# Tuning an antibody Fv against orotate phosphoribosyltransferase

The target is orotate phosphoribosyltransferase from a Flavobacteriaceae bacterium.

Target sequence: MKIEGELIHLAKPNLEVHQFLSTLENYSAIMPESNKVFEILDDRRFKFGLKGMPEIVLKLVESADTNVVVLSSDNDKFPFTLSGLLHSVSEQETQVQLVFEGDFNPMMEMMIKNPLSAFVNDLSKGIQLQLS

Starting Fv, with VH and VL each numbered sequentially: VH: QVQLQQSDAELVKPGASVKISCKASGYTFTEYKMHWAKQKPEQGLEWIGYINPANGNTKYNEKFKGKATLTADKSSSTAYMQLNSLTSEDSAVYFCKREDLPHWGQGTTLTVSS VL: DIQMTQSPASLSVSVGETVTITCRASENIYINLAWYQQKQGKSPQLLVYAVDNLEDGVPSRFSGSGSGTQYSLKINSLQSEDFGSYYCQHAYEEPGTFGGGTRLEIK

Modelled complex:
Amino acid sequence: MKIEGELIHLAKPNLEVHQFLSTLENYSAIMPESNKVFEILDDRRFKFGLKGMPEIVLKLVESADTNVVVLSSDNDKFPFTLSGLLHSVSEQETQVQLVFEGDFNPMMEMMIKNPLSAFVNDLSKGIQLQLS
Amino acid sequence: QVQLQQSDAELVKPGASVKISCKASGYTFTEYKMHWAKQKPEQGLEWIGYINPANGNTKYNEKFKGKATLTADKSSSTAYMQLNSLTSEDSAVYFCKREDLPHWGQGTTLTVSS
Amino acid sequence: DIQMTQSPASLSVSVGETVTITCRASENIYINLAWYQQKQGKSPQLLVYAVDNLEDGVPSRFSGSGSGTQYSLKINSLQSEDFGSYYCQHAYEEPGTFGGGTRLEIK
Repeated sequence: MKIEGELIHLAKPNLEVHQFLSTLENYSAIMPESNKVFEILDDRRFKFGLKGMPEIVLKLVESADTNVVVLSSDNDKFPFTLSGLLHSVSEQETQVQLVFEGDFNPMMEMMIKNPLSAFVNDLSKGIQLQLS
Repeated sequence: QVQLQQSDAELVKPGASVKISCKASGYTFTEYKMHWAKQKPEQGLEWIGYINPANGNTKYNEKFKGKATLTADKSSSTAYMQLNSLTSEDSAVYFCKREDLPHWGQGTTLTVSS
Repeated sequence: DIQMTQSPASLSVSVGETVTITCRASENIYINLAWYQQKQGKSPQLLVYAVDNLEDGVPSRFSGSGSGTQYSLKINSLQSEDFGSYYCQHAYEEPGTFGGGTRLEIK
């Protein structure tokens, strides 16, 4: 299962965008209204919970690549990654696309497809608002 | 469009066996597990098991182990369920169902009568 | 296995009435709940998935709600074509078990 968010256009340097998405605390500010739980667990992990959904722990994956930020789920039942793909258009302009990728059975995919697509797009809107 | 076409109703005697077919069309047969369910009058739907057509792997509800055998034929895009040692308790409508939510066969009525 | 307890088992109502059918799961299923309609002699038809998402072609008089272990299907202003049986199913884990069903009959 793969969900690609809308392309986000930011008037910010790539490194600033990368640092924002690599700072766990910033995810609380971009969460949709349906988020009912947000908790920093340690320097690499946070927990969130959308209304009616299981609580999910995301872990920031270490990488030297400043064009990507990867969060992986810390849950065997819901194995997925949420990635921010960054593209420097200029020194002061960065494009971002959120990409969700997970391996689920088709029954689960049908149950989660719509709320998950909404979540990815709401995060994209949150990033746009915070970094505009 | 996805279609699951099941074999015709069966009337059989106690102690016999029956094999119900479910022919799939409109999608790649090996991409989805095929589930089977039993429905008796005035009772709910009971899950029997599934088969993965890609590799032949099966999983059964413990209640149906030894009663039901699930197979699949890739070349004809057809799943099968064999029911053994039939009794009146096996009289029901049997459905095949693709592992996602909306795709059901039309049902096969099995009547076990002495 | 997660058990689904559906109520009522049957209901006799008139066209134009509002009906609510409930489904209780033995443990939290976290919105992984579908509703089916089954007309006599037909296969189940998906109505609602993920609690409150209507399948394409389903009239807006149908609505789903709930969370945790408690879920409901509501039919506002019942129509003659709405009589039949209704089932819930969870999709939280395998096997996805069904409720016992609700037979909706004309009064």

All structures and effects on binding described here are computed predictions, and none has been measured.

## 1. VL asparagine 53 to tyrosine

With VL asparagine 53 changed to tyrosine, the binder is predicted to grip the target about as well as the starting design. In CDR-L2, the asparagine only grazes target Asn114. The tyrosine rests against both Asn114 and Pro115, but VL Tyr92 loses its contact with target Lys77. The gain and loss may cancel, and the starting design remains the current lead.

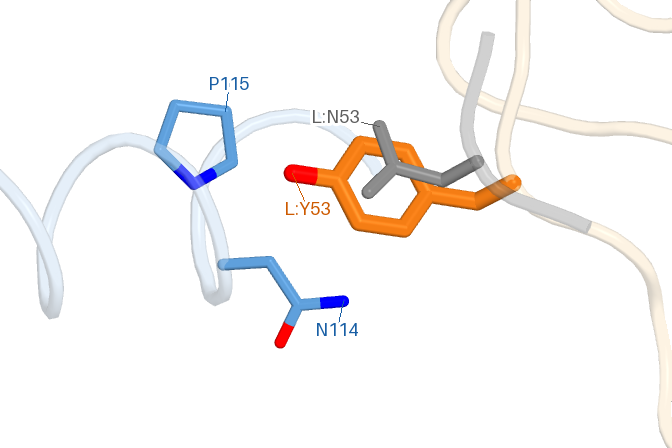
VL asparagine 53 (gray) to tyrosine (orange), with target Asn114 and Pro115 in blue. Dashes in these pictures mark polar contacts in a single prediction; the text counts only contacts that most of the models share.

## 2. VL alanine 91 to leucine

If VL alanine 91 becomes leucine, the predicted result is impaired binding. This CDR-L3 alanine fits against target Met107 and Met111, whereas the leucine variant cannot be placed with confidence. Leucine suits methionine chemically, so a shortage of room is the likelier problem. The alanine stays.

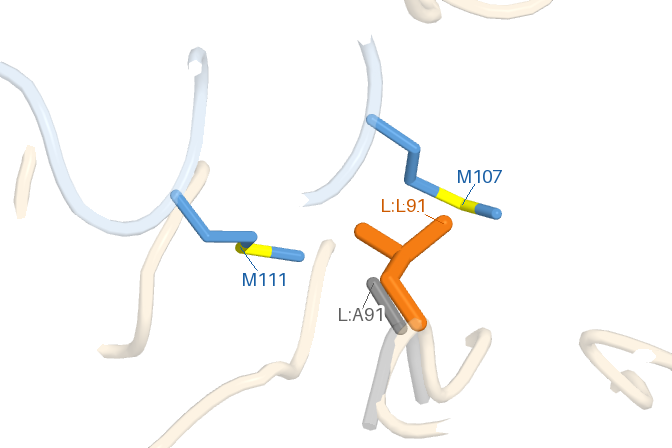
VL alanine 91 to leucine, overlaid on the earlier design's pose, with target Met107 and Met111.

## 3. VH leucine 101 to proline

The variant taking VH leucine 101 to proline is expected to bind less avidly than the current lead. From CDR-H3, the leucine reaches target Met107, Met110 and Met111. With proline, no reliable binding pose emerges. Its short ring probably cannot span those methionines and may also bend the loop, so leucine is retained.

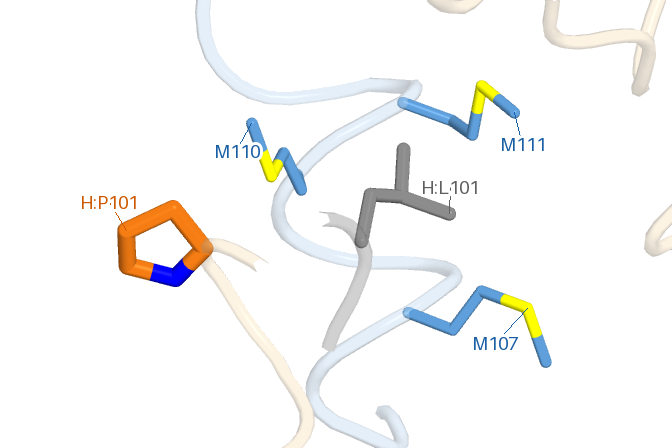
VH leucine 101 to proline, overlaid on the earlier design's pose, with target Met107, Met110 and Met111.

## 4. VL tyrosine 49 to glutamine

Per the model, changing VL tyrosine 49 to glutamine probably lowers affinity. Although it is a framework residue, the tyrosine lies against target Met110 and hydrogen-bonds to Asn114. The variant's pose is too uncertain to assign contacts. Glutamine can form hydrogen bonds too, which suggests that the broad aromatic face is what it fails to replace. The substitution is dropped.

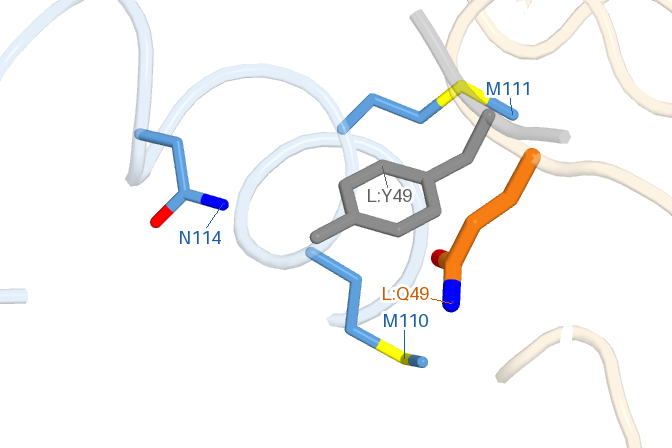
VL tyrosine 49 to glutamine, with target Met110, Met111 and Asn114.

## 5. VH aspartate 100 to glutamate

With VH aspartate 100 changed to glutamate, the modelled grip on the target weakens. The CDR-H3 aspartate sits against target Pro106, while the glutamate variant has no dependable placement. The charge is the same, so the extra methylene may disturb the fit or the loop's shape. Aspartate is kept.

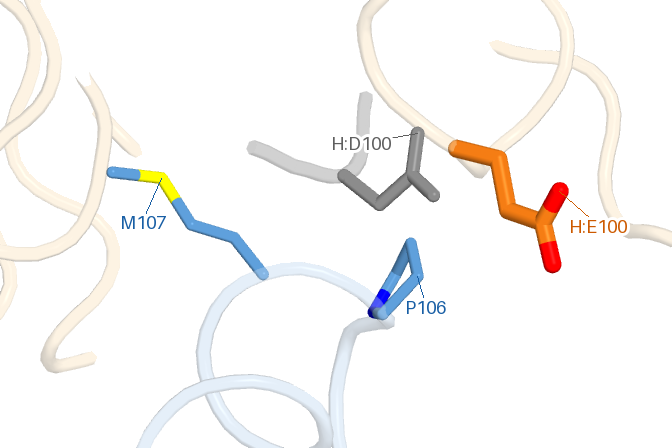
VH aspartate 100 to glutamate, with target Pro106 and Met107.

## 6. VL isoleucine 29 to valine

If VL isoleucine 29 becomes valine, the prediction is improved binding. Neither residue makes lasting contact with the target from this CDR-L1 position. Nearby, however, VL Ile31 gains a backbone-to-backbone hydrogen bond with target Gly52 and gives up its packing against Met53. The smaller side chain may let the loop settle differently, an indirect route to a better fit. This variant becomes the current lead.

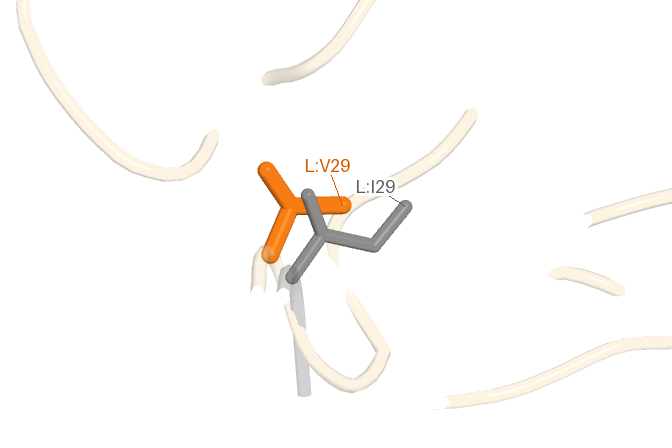
VL isoleucine 29 to valine, with no target residue near enough to be drawn.

## 7. VL isoleucine 31 to leucine

The variant taking VL isoleucine 31 to leucine is predicted to bind less tightly than the current lead. Both side chains touch target Gly52 from CDR-L1, but with leucine the newly gained backbone hydrogen bond disappears. Isoleucine branches closer to the main chain, which may help hold the backbone in position for that bond. Isoleucine stays.

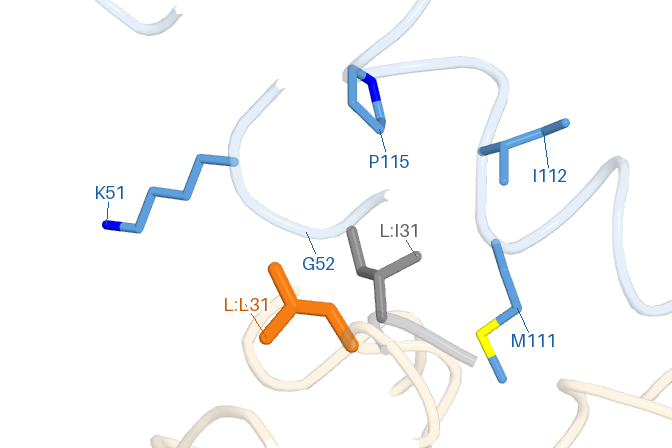
VL isoleucine 31 to leucine, with target Lys51, Gly52, Met111, Ile112 and Pro115.

## 8. VH proline 102 to valine

Per the model, changing VH proline 102 to valine probably boosts affinity by a large margin. This CDR-H3 position leans on target Met110 both before and after, and the new contact appears elsewhere, between VH Glu99 and target Met107. Valine may free the backbone from proline's constraint while keeping a hydrophobic surface, though the contacts alone do not explain so large a gain. The substitution joins VL Val29 in the current lead.

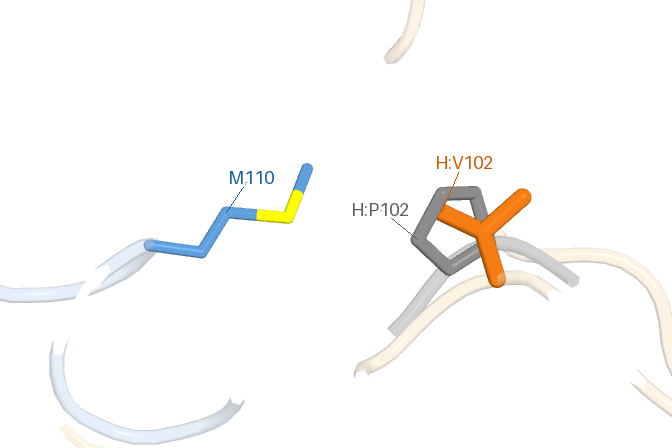
VH proline 102 to valine, with target Met110.

## 9. VL glutamate 93 to glutamine

With VL glutamate 93 changed to glutamine, the binder is expected to hold the target less well. The CDR-L3 glutamate forms a salt bridge with target Lys77, and glutamine replaces it with a hydrogen bond. The two side chains are nearly the same shape, which points to the negative charge as the useful feature. Glutamate is retained.

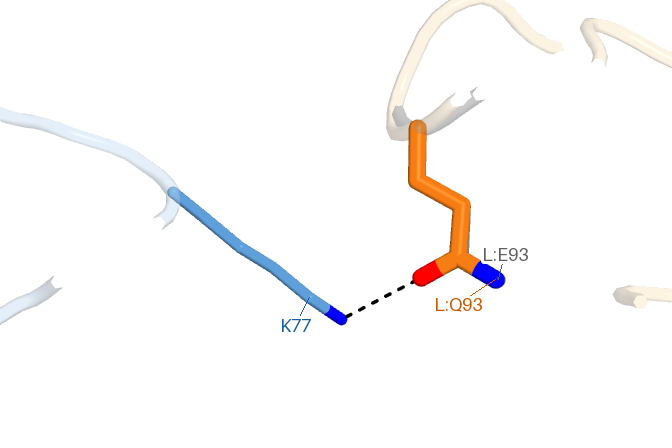
VL glutamate 93 to glutamine, with target Lys77.

## 10. VL asparagine 32 to phenylalanine

If VL asparagine 32 becomes phenylalanine, the computed verdict for binding is improvement. The CDR-L1 asparagine only brushes target Met108, Met111 and Ile112. Phenylalanine packs against all of them and reaches Phe78, although VL Ala91 loses touch with target Met107. A large nonpolar ring plausibly fills this hydrophobic patch better than a small polar amide. The variant is now the current lead.

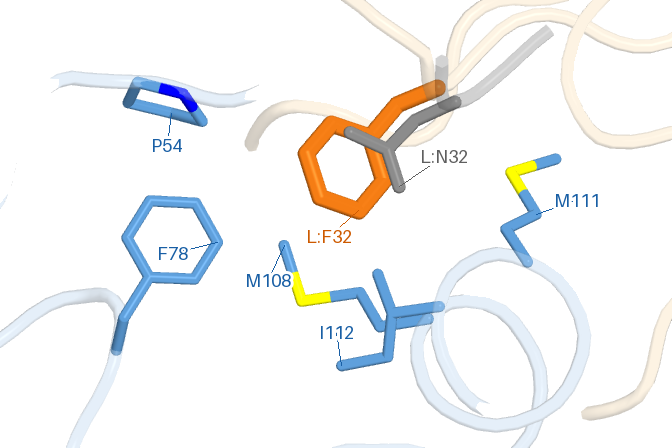
VL asparagine 32 to phenylalanine, with target Pro54, Phe78, Met108, Met111 and Ile112.

## 11. VL alanine 50 to leucine

The variant taking VL alanine 50 to leucine is predicted to bind far less avidly than the current lead. In CDR-L2, alanine touches target Met111, and leucine extends this to Ile112 and Pro115. Elsewhere, VH Asp100 picks up target Met110, VL Ile31 packs against target Gly52, and VL Phe32 reaches target Met53.

These added contacts do not explain the decline. The extra bulk may force a strained arrangement, so more contact need not mean a better fit. Alanine stays.

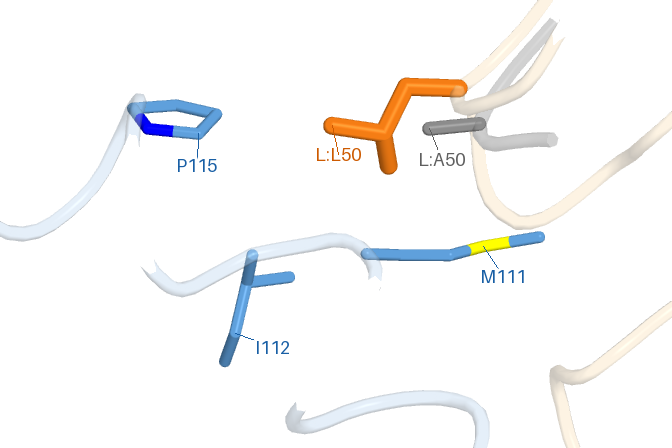
VL alanine 50 to leucine, with target Met111, Ile112 and Pro115.

## 12. VL tyrosine 30 to arginine

Per the model, changing VL tyrosine 30 to arginine probably lowers affinity sharply. The CDR-L1 tyrosine lies along the target loop of Gly52, Met53 and Pro54, of which arginine keeps only Pro54. VL Ala91 regains target Met107, but that does not compensate. A flexible, charged side chain seems a poor substitute for a flat ring on this largely nonpolar stretch, and it is not adopted.

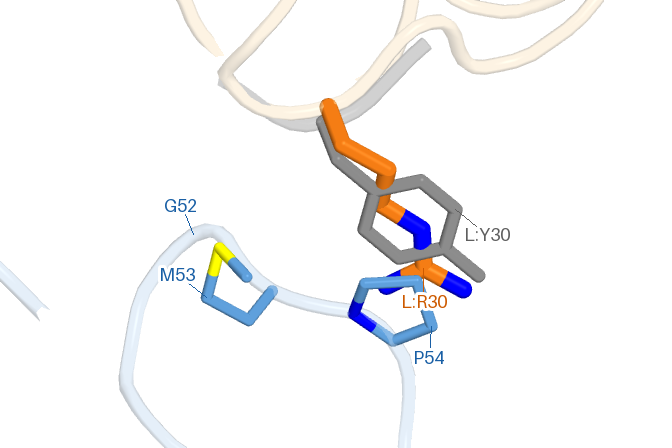
VL tyrosine 30 to arginine, with target Gly52, Met53 and Pro54.

## 13. VL phenylalanine 32 to leucine

With VL phenylalanine 32 changed to leucine, the predicted grip loosens. Leucine still meets target Met108 and Met111 but loses Phe78 and Ile112, while neighbouring VL Ile31 gains packing against target Gly52 and Ile112. Taken with the original asparagine, this suggests that the position needs the ring's size and shape as well as its hydrophobicity. Phenylalanine is kept.

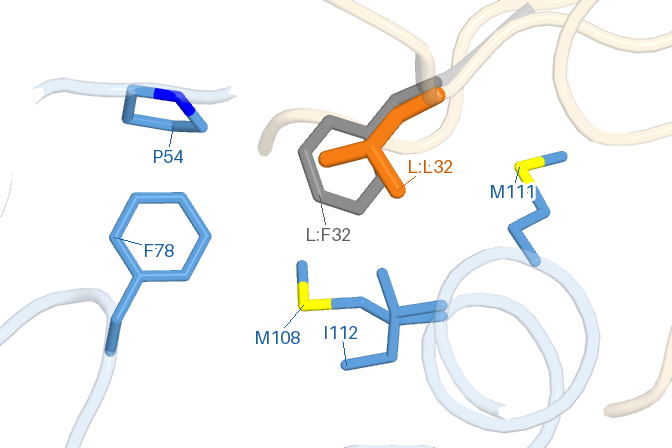
VL phenylalanine 32 to leucine, with target Pro54, Phe78, Met108, Met111 and Ile112.

## 14. VL tyrosine 30 to proline

If VL tyrosine 30 becomes proline, binding is expected to suffer. Like arginine, proline retains target Pro54 and loses Gly52 and Met53. Since proline is uncharged, lost coverage of the target loop is a likely shared cause, and its rigid backbone may add a cost of its own. The current lead is unchanged.

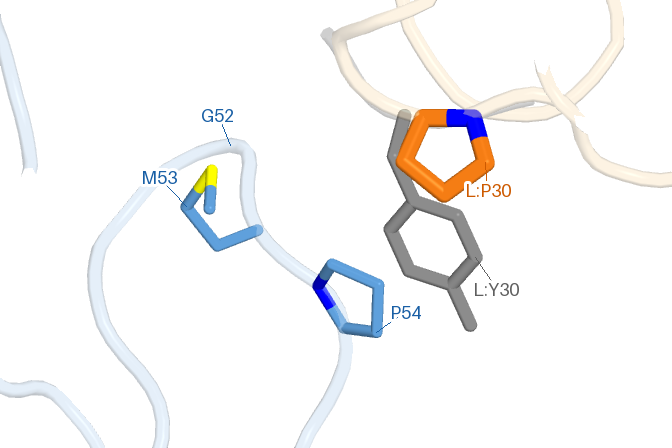
VL tyrosine 30 to proline, with target Gly52, Met53 and Pro54.

## 15. VH glutamate 31 to aspartate

The variant taking VH glutamate 31 to aspartate is predicted to bind about as avidly as the current lead. Neither residue engages the target consistently from this CDR-H1 position, so shortening the side chain while keeping its charge plausibly matters little. VL Ala91 recovers its contact with target Met107 without evident benefit. The substitution is not carried forward.

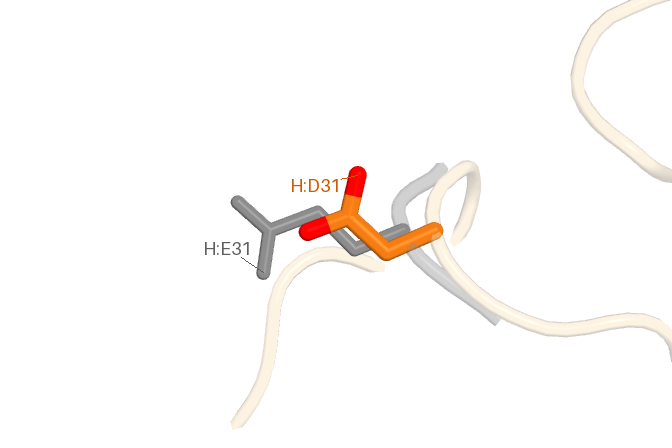
VH glutamate 31 to aspartate, with no target residue near enough to be drawn.

## 16. VL tyrosine 30 to glutamine

Per the model, changing VL tyrosine 30 to glutamine probably reduces affinity. Once again the contact with target Pro54 survives while those with Gly52 and Met53 vanish. Charged, cyclic and neutral polar replacements all show this pattern, supporting the inference that tyrosine's broad ring is what spans the loop. Tyrosine stays.

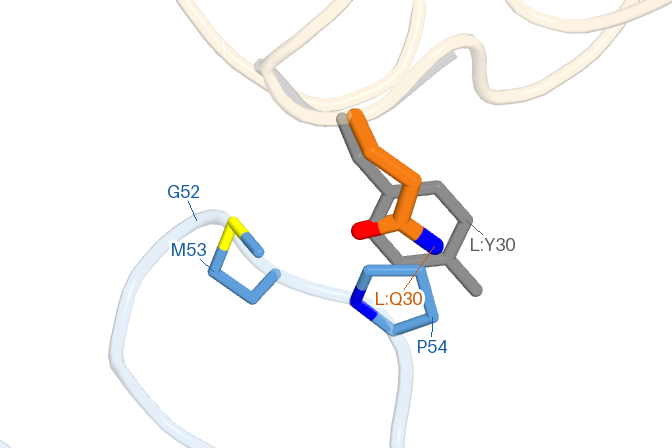
VL tyrosine 30 to glutamine, with target Gly52, Met53 and Pro54.

## 17. VH leucine 101 to tyrosine

With VH leucine 101 changed to tyrosine, the binder is modelled to grip the target less firmly. Tyrosine keeps target Met107 but loses Met110 and Met111, while VL Ala91 regains target Met107. With both proline and tyrosine falling short, leucine's medium-sized, branched shape appears to suit this methionine cluster. Leucine is retained.

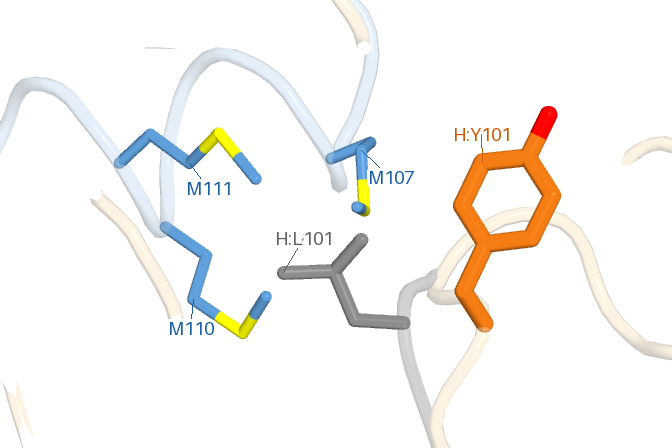
VH leucine 101 to tyrosine, with target Met107, Met110 and Met111.

## The final design

The best design overall carries VL isoleucine 29 to valine, VH proline 102 to valine and VL asparagine 32 to phenylalanine. It is predicted to bind far better than the starting Fv, and its interface is modelled with confidence.

Final sequence: VH: QVQLQQSDAELVKPGASVKISCKASGYTFTEYKMHWAKQKPEQGLEWIGYINPANGNTKYNEKFKGKATLTADKSSSTAYMQLNSLTSEDSAVYFCKREDLVHWGQGTTLTVSS VL: DIQMTQSPASLSVSVGETVTITCRASENVYIFLAWYQQKQGKSPQLLVYAVDNLEDGVPSRFSGSGSGTQYSLKINSLQSEDFGSYYCQHAYEEPGTFGGGTRLEIK

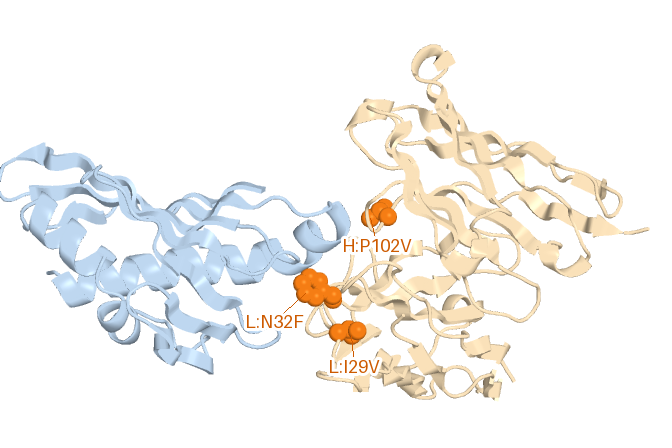
The final complex, with the target in pale blue, the binder in pale orange and the side chains that differ from the start as orange spheres.

## What this target wants from a binder

The predictions favor closely fitted hydrophobic side chains on the target's methionine-rich helical surface. VH Leu101 spans target Met107, Met110 and Met111, while VH Val102 and VL Tyr49 both meet Met110. Phenylalanine, preferred over asparagine or leucine at VL position 32, bridges target Phe78, Met108, Met111 and Ile112. Small alanines are favored at VL positions 50 and 91, beside target Met111.

Around that core, the predictions favor tyrosine at VL position 30 across target Gly52 to Pro54, and valine at VL 29 with isoleucine at VL 31, a pairing that appears to support the backbone hydrogen bond to target Gly52. They also favor a negative charge at VL 93 opposite target Lys77. VL Tyr92 contacts target Lys77 and Phe78, and VH Tyr32 and VH Glu99 contact target Pro106, though no variant tests these positions.

The predictions argue against enlarging either alanine to leucine, giving up the rings at VL 30, 32 or 49, and neutralizing VL Glu93. In CDR-H3, they disfavor glutamate at VH 100, tyrosine at VH 101 and proline at VH 101 or 102.